Student: The target is a peptidase C51 domain-containing protein from Bacteroidota: MCTELVIAILQKFVDINPTDKQRIRIITKQNIQNLIKNNSPIPQGVHYALIAKGVGTSIEKEDVLAGDFVQFWTETWGHCGIVKSIDVENNQMELYSSFPSTNGYGIQKFSIPSYCYFVRLK

The starting antibody Fv, numbered sequentially along each chain, is: VH: EVQLVESGGGLVQPGGSLRLSCAASGFTFSDYIMHWVRQAPGKGLEWVASIVPSTGKTSYADSVKGRFTISADTSKNTAYLQMNSLRAEDTAVYYCAREKPFRLDLNFSFDYWGQGTLVTVSS VL: DIQMTQSPSSLSASVGDRVTITCRASQSIYNNLAWYQQKPGKAPKLLIYSASTLQSGVPSRFSGSRSGTDFTLTISSLQPEDFATYYCQQDDIFKFVFTFGQGTKVEIK

Predicted complex (target, then binder):
Amino acid sequence: MCTELVIAILQKFVDINPTDKQRIRIITKQNIQNLIKNNSPIPQGVHYALIAKGVGTSIEKEDVLAGDFVQFWTETWGHCGIVKSIDVENNQMELYSSFPSTNGYGIQKFSIPSYCYFVRLK
Amino acid sequence: EVQLVESGGGLVQPGGSLRLSCAASGFTFSDYIMHWVRQAPGKGLEWVASIVPSTGKTSYADSVKGRFTISADTSKNTAYLQMNSLRAEDTAVYYCAREKPFRLDLNFSFDYWGQGTLVTVSS
Amino acid sequence: DIQMTQSPSSLSASVGDRVTITCRASQSIYNNLAWYQQKPGKAPKLLIYSASTLQSGVPSRFSGSRSGTDFTLTISSLQPEDFATYYCQQDDIFKFVFTFGQGTKVEIK
Repeated sequence: MCTELVIAILQKFVDINPTDKQRIRIITKQNIQNLIKNNSPIPQGVHYALIAKGVGTSIEKEDVLAGDFVQFWTETWGHCGIVKSIDVENNQMELYSSFPSTNGYGIQKFSIPSYCYFVRLK
Repeated sequence: EVQLVESGGGLVQPGGSLRLSCAASGFTFSDYIMHWVRQAPGKGLEWVASIVPSTGKTSYADSVKGRFTISADTSKNTAYLQMNSLRAEDTAVYYCAREKPFRLDLNFSFDYWGQGTLVTVSS
Repeated sequence: DIQMTQSPSSLSASVGDRVTITCRASQSIYNNLAWYQQKPGKAPKLLIYSASTLQSGVPSRFSGSRSGTDFTLTISSLQPEDFATYYCQQDDIFKFVFTFGQGTKVEIK
């Protein structure tokens, strides 16, 4: 869902192979919360994929700009998208993302969770 | 001042070839996706091709695939359209256009256009 | 492929009139729609991007809106310099292709 929008945008600029797609889609049988606890890069999704591919730069939330890619997790669910805007002071961000309730893709507002990884395409 | 200047248009016979140039100035050329858009006499706009100058990634309209090649030379701030196997229906004014960076907003609109160059494919 | 259906194909209006032009997308494109103005013998000029955001230097009488897959360009009070052809445009981000509407010619009545 949200990963397909991220893949589509990335494919505009770079070639995305099957391994990149697996990393973006976070394809794993392992428990995500355990992977987070153990500092695995797998839950980082698009951040992991772009860093591993050598085409991304990790971005701290204070330095985020529109067009940066993001993967985050709460205790119960994860999501990804492309940053439209970020308000670090109020712990809010707007993402272009795909979600079942949006009938496609659109802008949605999110709080910034503690597990939240931003990456910029080089 | 952003400027895009097309050149290389002219009269060519069916089956012939022509190379268009789009000289860019007033901006960092490698940061912007470049497009060719054509307009047949009395008709609407038709997107033709796109290039990402920094990576060389290209895309083409179905009507020109296999016949047209878009390219860019970042050292010359110039995009090119090589047109082969030309047909009468390729007769049009050809514009080059610059895409707004997606990082400002998730949009792919064309914010600056050249004045166009006329290609006439006729016996 | 995403089709854009632009309407009307032409209209006649007087200076001061409110003018409305519509584009419908065949599927959801969110706000990935732009509006262009083209005068005879000239290149197109970007008016509106992201469905409703005014390009720098464009007069505030121009506005854009979206309702689902229906997009509207409105000129609140038509001026003599606004007689032109208007095009909507979208990109298909999943195929990296672009589609323009057929155009709407706005003529003096």

Tutor: All structures here are computed, and every binding verdict comes from assessing those models, not from measurement.

Student: The first mutant combines heavy-chain Asp105 to Glu and Phe108 to Leu. The aspartate hydrogen-bonds to target Tyr96, and the phenylalanine lies against target Ile9 and Lys12. Predicted gain, loss, or wash?

Tutor: A large loss, with no reliable docking. Lengthening the acid or removing the ring could disturb CDR-H3, but their effects cannot be separated.

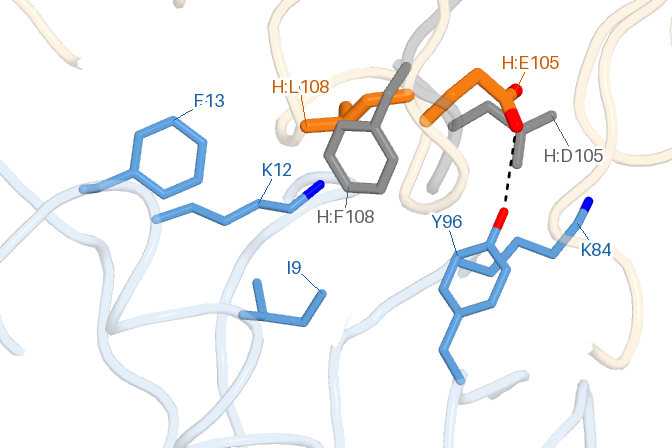
Heavy-chain Asp105 to Glu and Phe108 to Leu near target Ile9, Lys12 and Tyr96, with old side chains gray, new ones orange and target residues blue. Dashes in these pictures mark polar contacts in a single prediction; the text counts only contacts that most of the models share.

Student: Now heavy-chain Phe108 to Gly, with light-chain Ile93 to Leu. Both original residues touch target Ile9. What's the predicted effect on binding?

Tutor: About neutral, so the starting design stays the incumbent. Gly108 only grazes target Lys12, while Leu93 meets target Ile9 and Tyr105. The heavy-chain Asp105 hydrogen bond disappears, but light-chain Asn32 reaches target Tyr105. The ring at 108 seems dispensable, at least in this pairing.

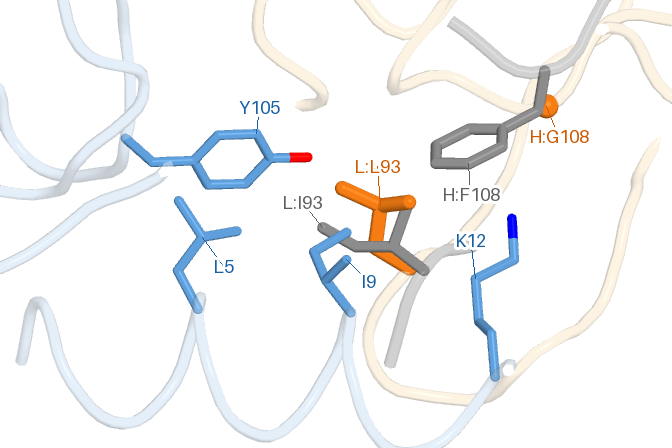
Light-chain Ile93 to Leu and heavy-chain Phe108 to Gly near target Ile9, Lys12 and Tyr105.

Student: Heavy-chain Arg103 forms a salt bridge with target Asp68 and touches Ala66, Gly67 and the similarly charged Arg120. Does Arg103 to Ala leave predicted affinity intact?

Tutor: No, it drops sharply, and the complex cannot be modelled with confidence. The salt bridge and packing probably outweigh any repulsion from target Arg120.

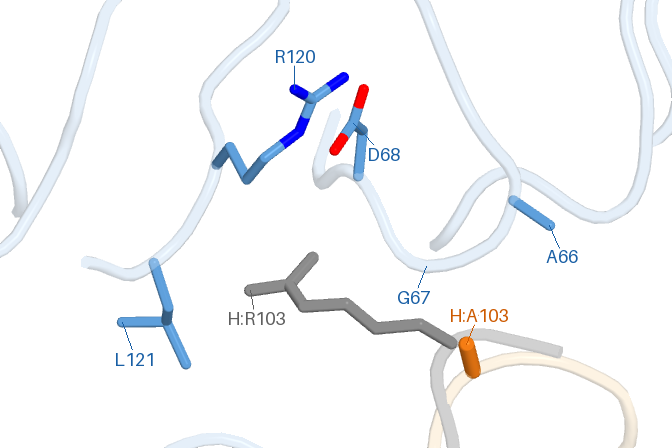
Heavy-chain Arg103 to Ala near target Ala66, Gly67, Asp68 and Arg120.

Student: Take heavy-chain Thr55 to Val with light-chain Phe98 to Ala. The threonine hydrogen-bonds to target Phe13's backbone, and the phenylalanine brushes target Lys12. Would the model prefer this mutant?

Tutor: No, it strongly favors the incumbent and finds no convincing fit for the mutant. Valine lacks the bonding hydroxyl, though losing Phe98 might also unsettle the antibody's own packing.

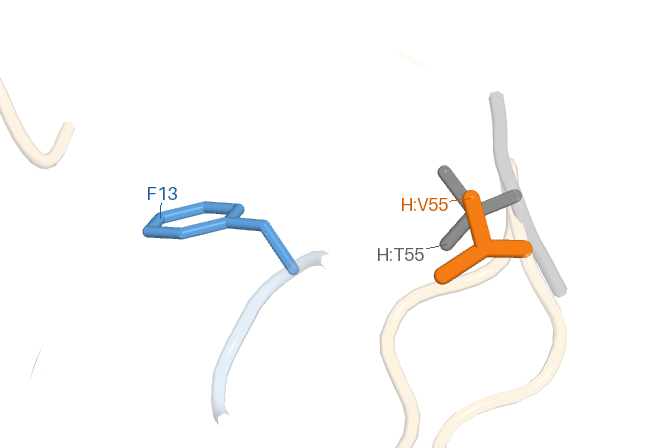
Heavy-chain Thr55 to Val beside target Phe13.

Student: What about heavy-chain Phe102 to Tyr and light-chain Phe94 to Tyr? The former rests on target Ile9, Phe13 and Gly67, the latter on target Ala8 and Tyr105. Gain, loss, or wash?

Tutor: A predicted gain, making this the incumbent. Tyr102 keeps its contacts, adds target Phe69 and hydrogen-bonds to Gly67's backbone. Tyr94 sits on target Glu4 and Ala8, and heavy-chain Arg103 gains a hydrogen bond to target Ala66's backbone. Tyrosine plausibly suits a greasy patch edged by backbone, but neither substitution can claim the credit alone.

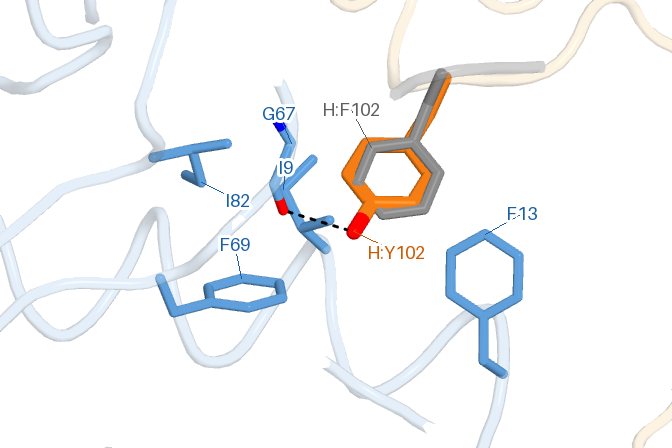
Heavy-chain Phe102 to Tyr near target Ile9, Phe13, Gly67 and Phe69.

Student: Next come heavy-chain Lys57 to Leu and light-chain Tyr94 to Trp. The lysine touches target Phe13 and Val14 and pairs with Asp15, while the tyrosine covers target Glu4 and Ala8. How does predicted binding respond?

Tutor: Very negatively, leaving no dependable binding mode. Leucine cannot make the salt bridge, and tryptophan may be too bulky. Either could be responsible.

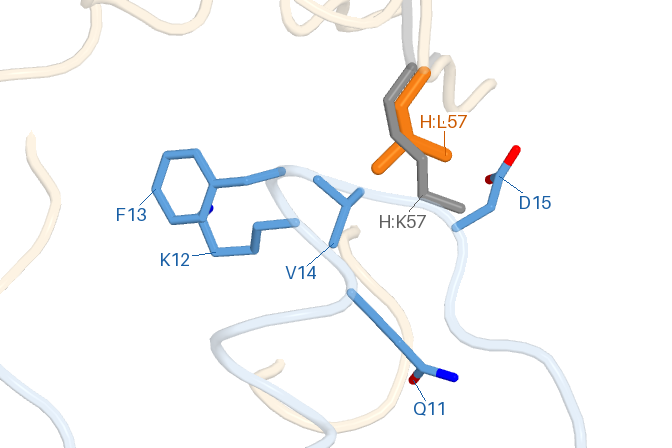
Heavy-chain Lys57 to Leu, overlaid on the earlier pose, near target Phe13, Val14 and Asp15.

Student: Does light-chain Tyr94 to Glu alone, replacing that ring on target Glu4 and Ala8, preserve predicted affinity?

Tutor: No, it drops. Glu94 merely skims target Gln11. Light-chain Tyr30 and Arg66 pick up target Gly104 and Asn103 respectively, but heavy-chain Thr55 and Arg103 each lose a hydrogen bond to the target backbone. An acid probably packs poorly here and may be repelled by target Glu4.

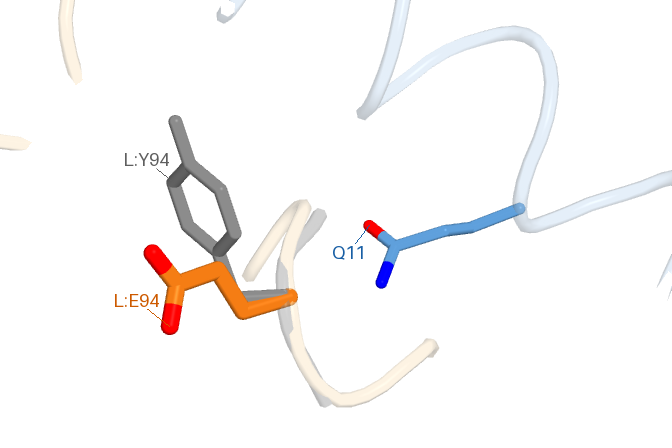
Light-chain Tyr94 to Glu near target Gln11, with the old binder overlaid on the new pose.

Student: Heavy-chain Arg103 now hydrogen-bonds to the backbone of target Ala66 and Gly67, besides pairing with Asp68. Would Arg103 to Gln be preferred?

Tutor: No, the incumbent is predicted to bind far better, and the mutant's placement is uncertain. Glutamine can donate hydrogen bonds, but it is shorter and neutral, so polarity alone appears insufficient.

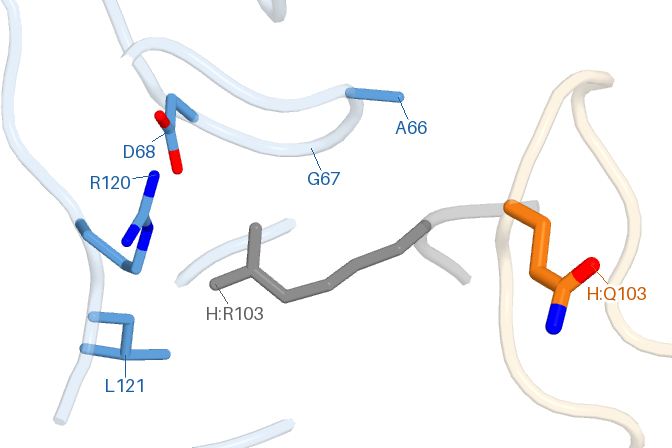
Heavy-chain Arg103 to Gln, overlaid on the earlier pose, near target Ala66, Gly67 and Asp68.

Student: Consider light-chain Ser28 to Val and Ile93 to Gln. The serine hydrogen-bonds to target Asn103's backbone, and the isoleucine leans on target Tyr105. Which way does the prediction go?

Tutor: Steeply down, with no trustworthy complex. One substitution removes a hydroxyl and the other makes a hydrophobic contact polar, so the cause is ambiguous.

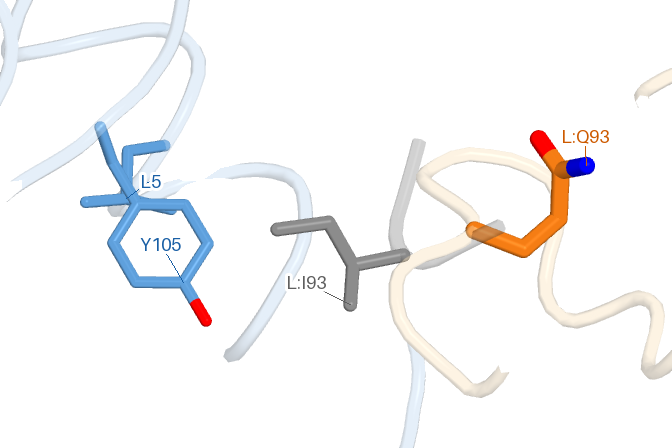
Light-chain Ile93 to Gln, overlaid on the earlier pose, near target Leu5 and Tyr105.

Student: And the predicted effect of heavy-chain Val52 to Glu with light-chain Tyr94 to Ser? The valine touches target Phe13, and the tyrosine still lies on target Glu4 and Ala8.

Tutor: Strongly negative, without a credible docked structure. A charge against Phe13 is likely unfavorable, and serine keeps a hydroxyl but gives up the ring. Both may contribute.

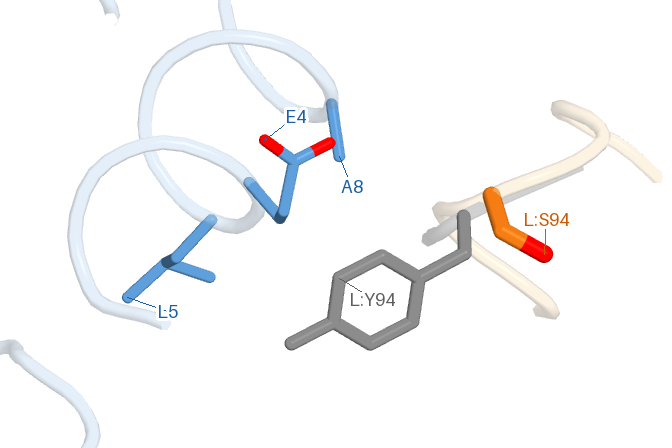
Light-chain Tyr94 to Ser, overlaid on the earlier pose, near target Glu4, Leu5 and Ala8.

Student: Heavy-chain Tyr102 contacts target Ile9, Phe13, Gly67 and Phe69. Does predicted affinity hold with Tyr102 to Ala?

Tutor: No, it falls greatly, and the model cannot place the antibody reliably. A methyl group presumably leaves that hydrophobic patch unfilled, and it cannot supply the hydroxyl's hydrogen bond.

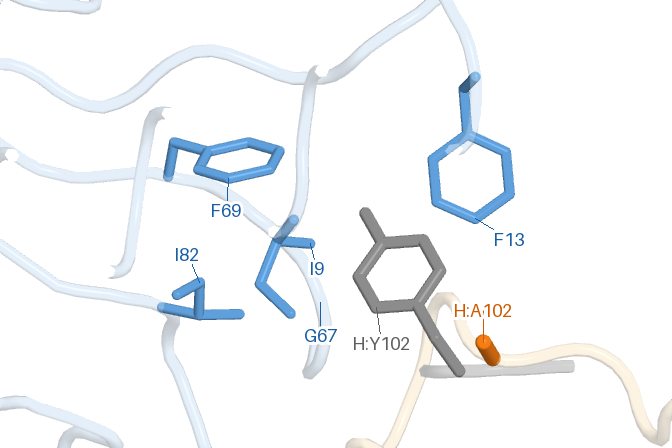
Heavy-chain Tyr102 to Ala near target Ile9, Phe13, Gly67 and Phe69.

Student: Would heavy-chain Arg103 to Ile, at the contact with target Gly67 and Asp68, be favored over the incumbent?

Tutor: No, predicted binding is far worse, with no well-defined complex. Hydrophobic bulk does not stand in for arginine. With alanine and glutamine, this suggests the site needs reach and positive charge.

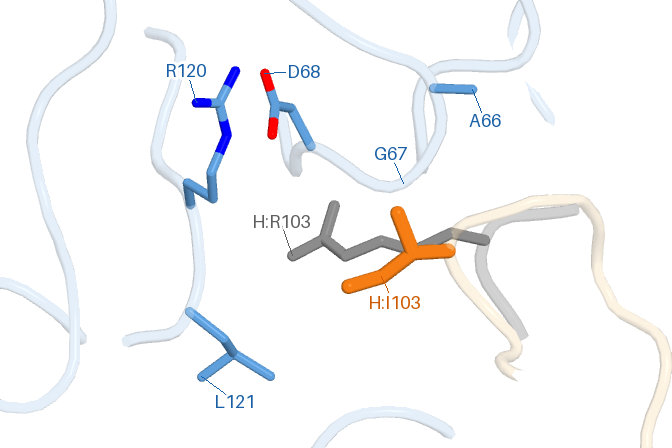
Heavy-chain Arg103 to Ile near target Gly67, Asp68 and Arg120.

Student: Light-chain Val97 has no consistent contact with the target. Is Val97 to Pro a gain, loss, or wash?

Tutor: A predicted gain, and it becomes the incumbent. Pro97 makes no consistent contact either. However, light-chain Ile93 gains target Ala8 and Lys12, and light-chain Tyr94 hydrogen-bonds to target Leu5's backbone, while light-chain Phe96 leaves Lys12. Proline restricts the backbone, so it may hold CDR-L3 in a useful shape.

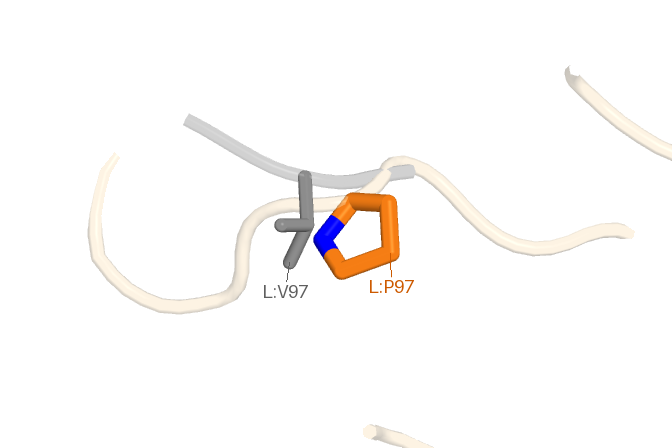
Light-chain Val97 to Pro, with no target residue close enough to draw.

Student: Light-chain Tyr30 currently rests on target Thr102. What does Tyr30 to Phe do to predicted binding?

Tutor: Very little, so the incumbent stays. Phe30 makes only glancing contact with target Thr102 and Tyr105, suggesting this hydroxyl contributes little.

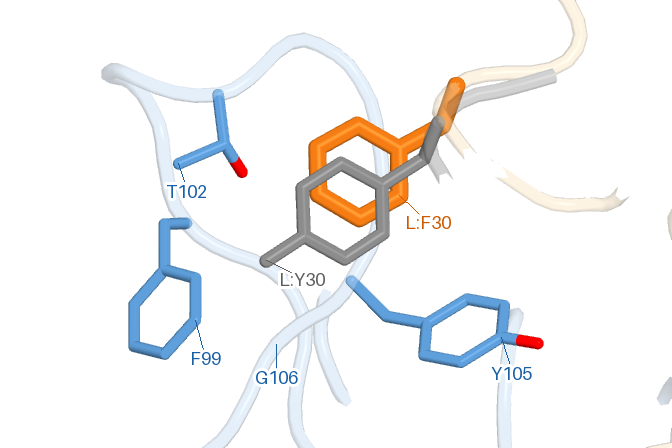
Light-chain Tyr30 to Phe near target Thr102 and Tyr105.

Student: Suppose heavy-chain Arg103 to Ala accompanies light-chain Tyr94 to Asp. The arginine pairs with target Asp68, and the tyrosine contacts target Glu4, Leu5 and Ala8. Is predicted affinity intact?

Tutor: No, it plunges, and no clear binding arrangement emerges. The alanine was already very damaging alone, so this says little about the aspartate.

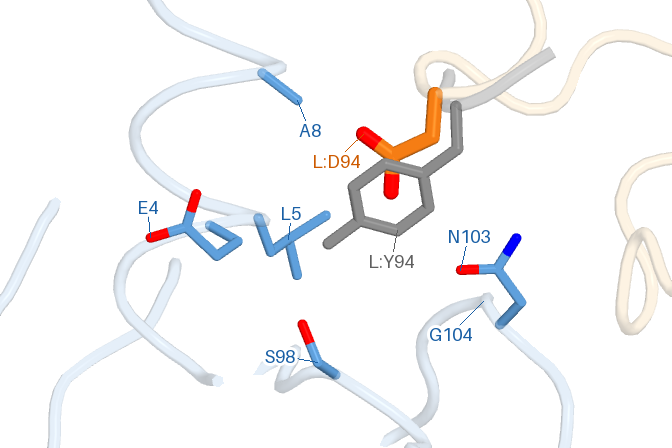
Light-chain Tyr94 to Asp, overlaid on the earlier pose, near target Glu4, Leu5 and Ala8.

Student: Light-chain Asp92 has no regular partner on the target. Would Asp92 to Leu be preferred?

Tutor: No, neither is predicted to bind better, and the incumbent remains. Leu92 also finds no lasting contact, which probably explains why losing the charge matters so little.

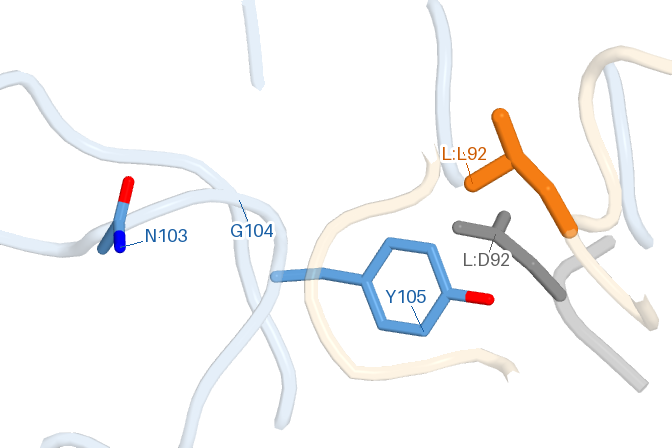
Light-chain Asp92 to Leu near target Asn103, Gly104 and Tyr105.

Student: Heavy-chain Val52 sits against target Phe13. Is Val52 to Tyr a gain, loss, or wash?

Tutor: A predicted gain, and it is kept. Tyr52 still meets Phe13, perhaps offering it a broader, aromatic surface. Heavy-chain Ile33 gains target Lys12, and heavy-chain Lys57 trades packing on Lys12 for Asp15, while light-chain Ile93 loses target Ile9.

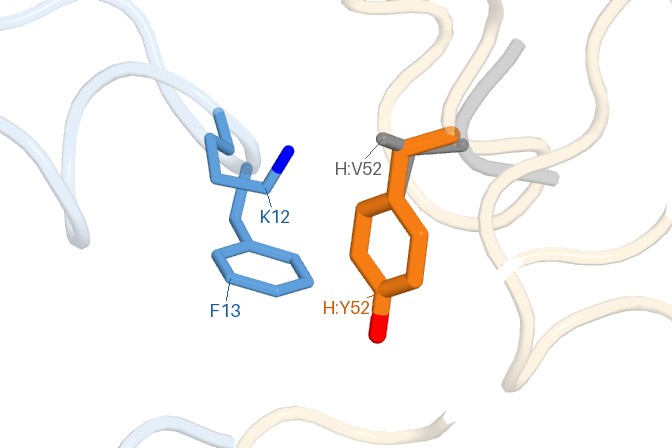
Heavy-chain Val52 to Tyr near target Lys12 and Phe13.

Student: Which design is best overall?

Tutor: This last one, carrying heavy-chain Val52 to Tyr and Phe102 to Tyr, plus light-chain Phe94 to Tyr and Val97 to Pro. It is predicted to bind far better than the start, though its modelled interface is only moderately certain.

Its sequence is: VH: EVQLVESGGGLVQPGGSLRLSCAASGFTFSDYIMHWVRQAPGKGLEWVASIYPSTGKTSYADSVKGRFTISADTSKNTAYLQMNSLRAEDTAVYYCAREKPYRLDLNFSFDYWGQGTLVTVSS VL: DIQMTQSPSSLSASVGDRVTITCRASQSIYNNLAWYQQKPGKAPKLLIYSASTLQSGVPSRFSGSRSGTDFTLTISSLQPEDFATYYCQQDDIYKFPFTFGQGTKVEIK

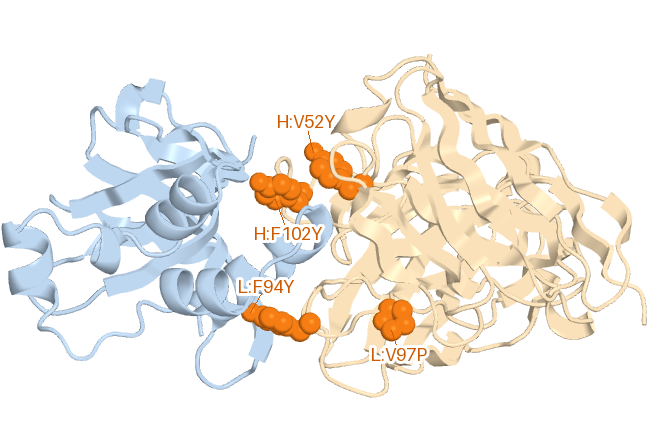
The whole final complex, with the target pale blue, the binder pale orange and side chains that differ from the start as orange spheres.

Student: So what does this target want from a binder?

Tutor: The predictions favor aromatic side chains around its helical residues: tyrosine at heavy-chain 102 against target Ile9 and Phe13, at heavy-chain 52 against Phe13, and at light-chain 94 against target Glu4 and Leu5. Proline at light-chain 97 seems to help indirectly.

They also favor complementary charges, most clearly heavy-chain Arg103 with target Asp68. Heavy-chain Lys57 pairs with target Asp15, heavy-chain Glu99 pairs with target Lys12, and heavy-chain Thr55 bonds to target Phe13's backbone, though none of these is tested alone.

Light-chain 30 and 92 tolerate the substitutions tried. The predictions argue against replacing heavy-chain Arg103 with a neutral residue, stripping the ring from heavy-chain 102, or putting an acid at light-chain 94.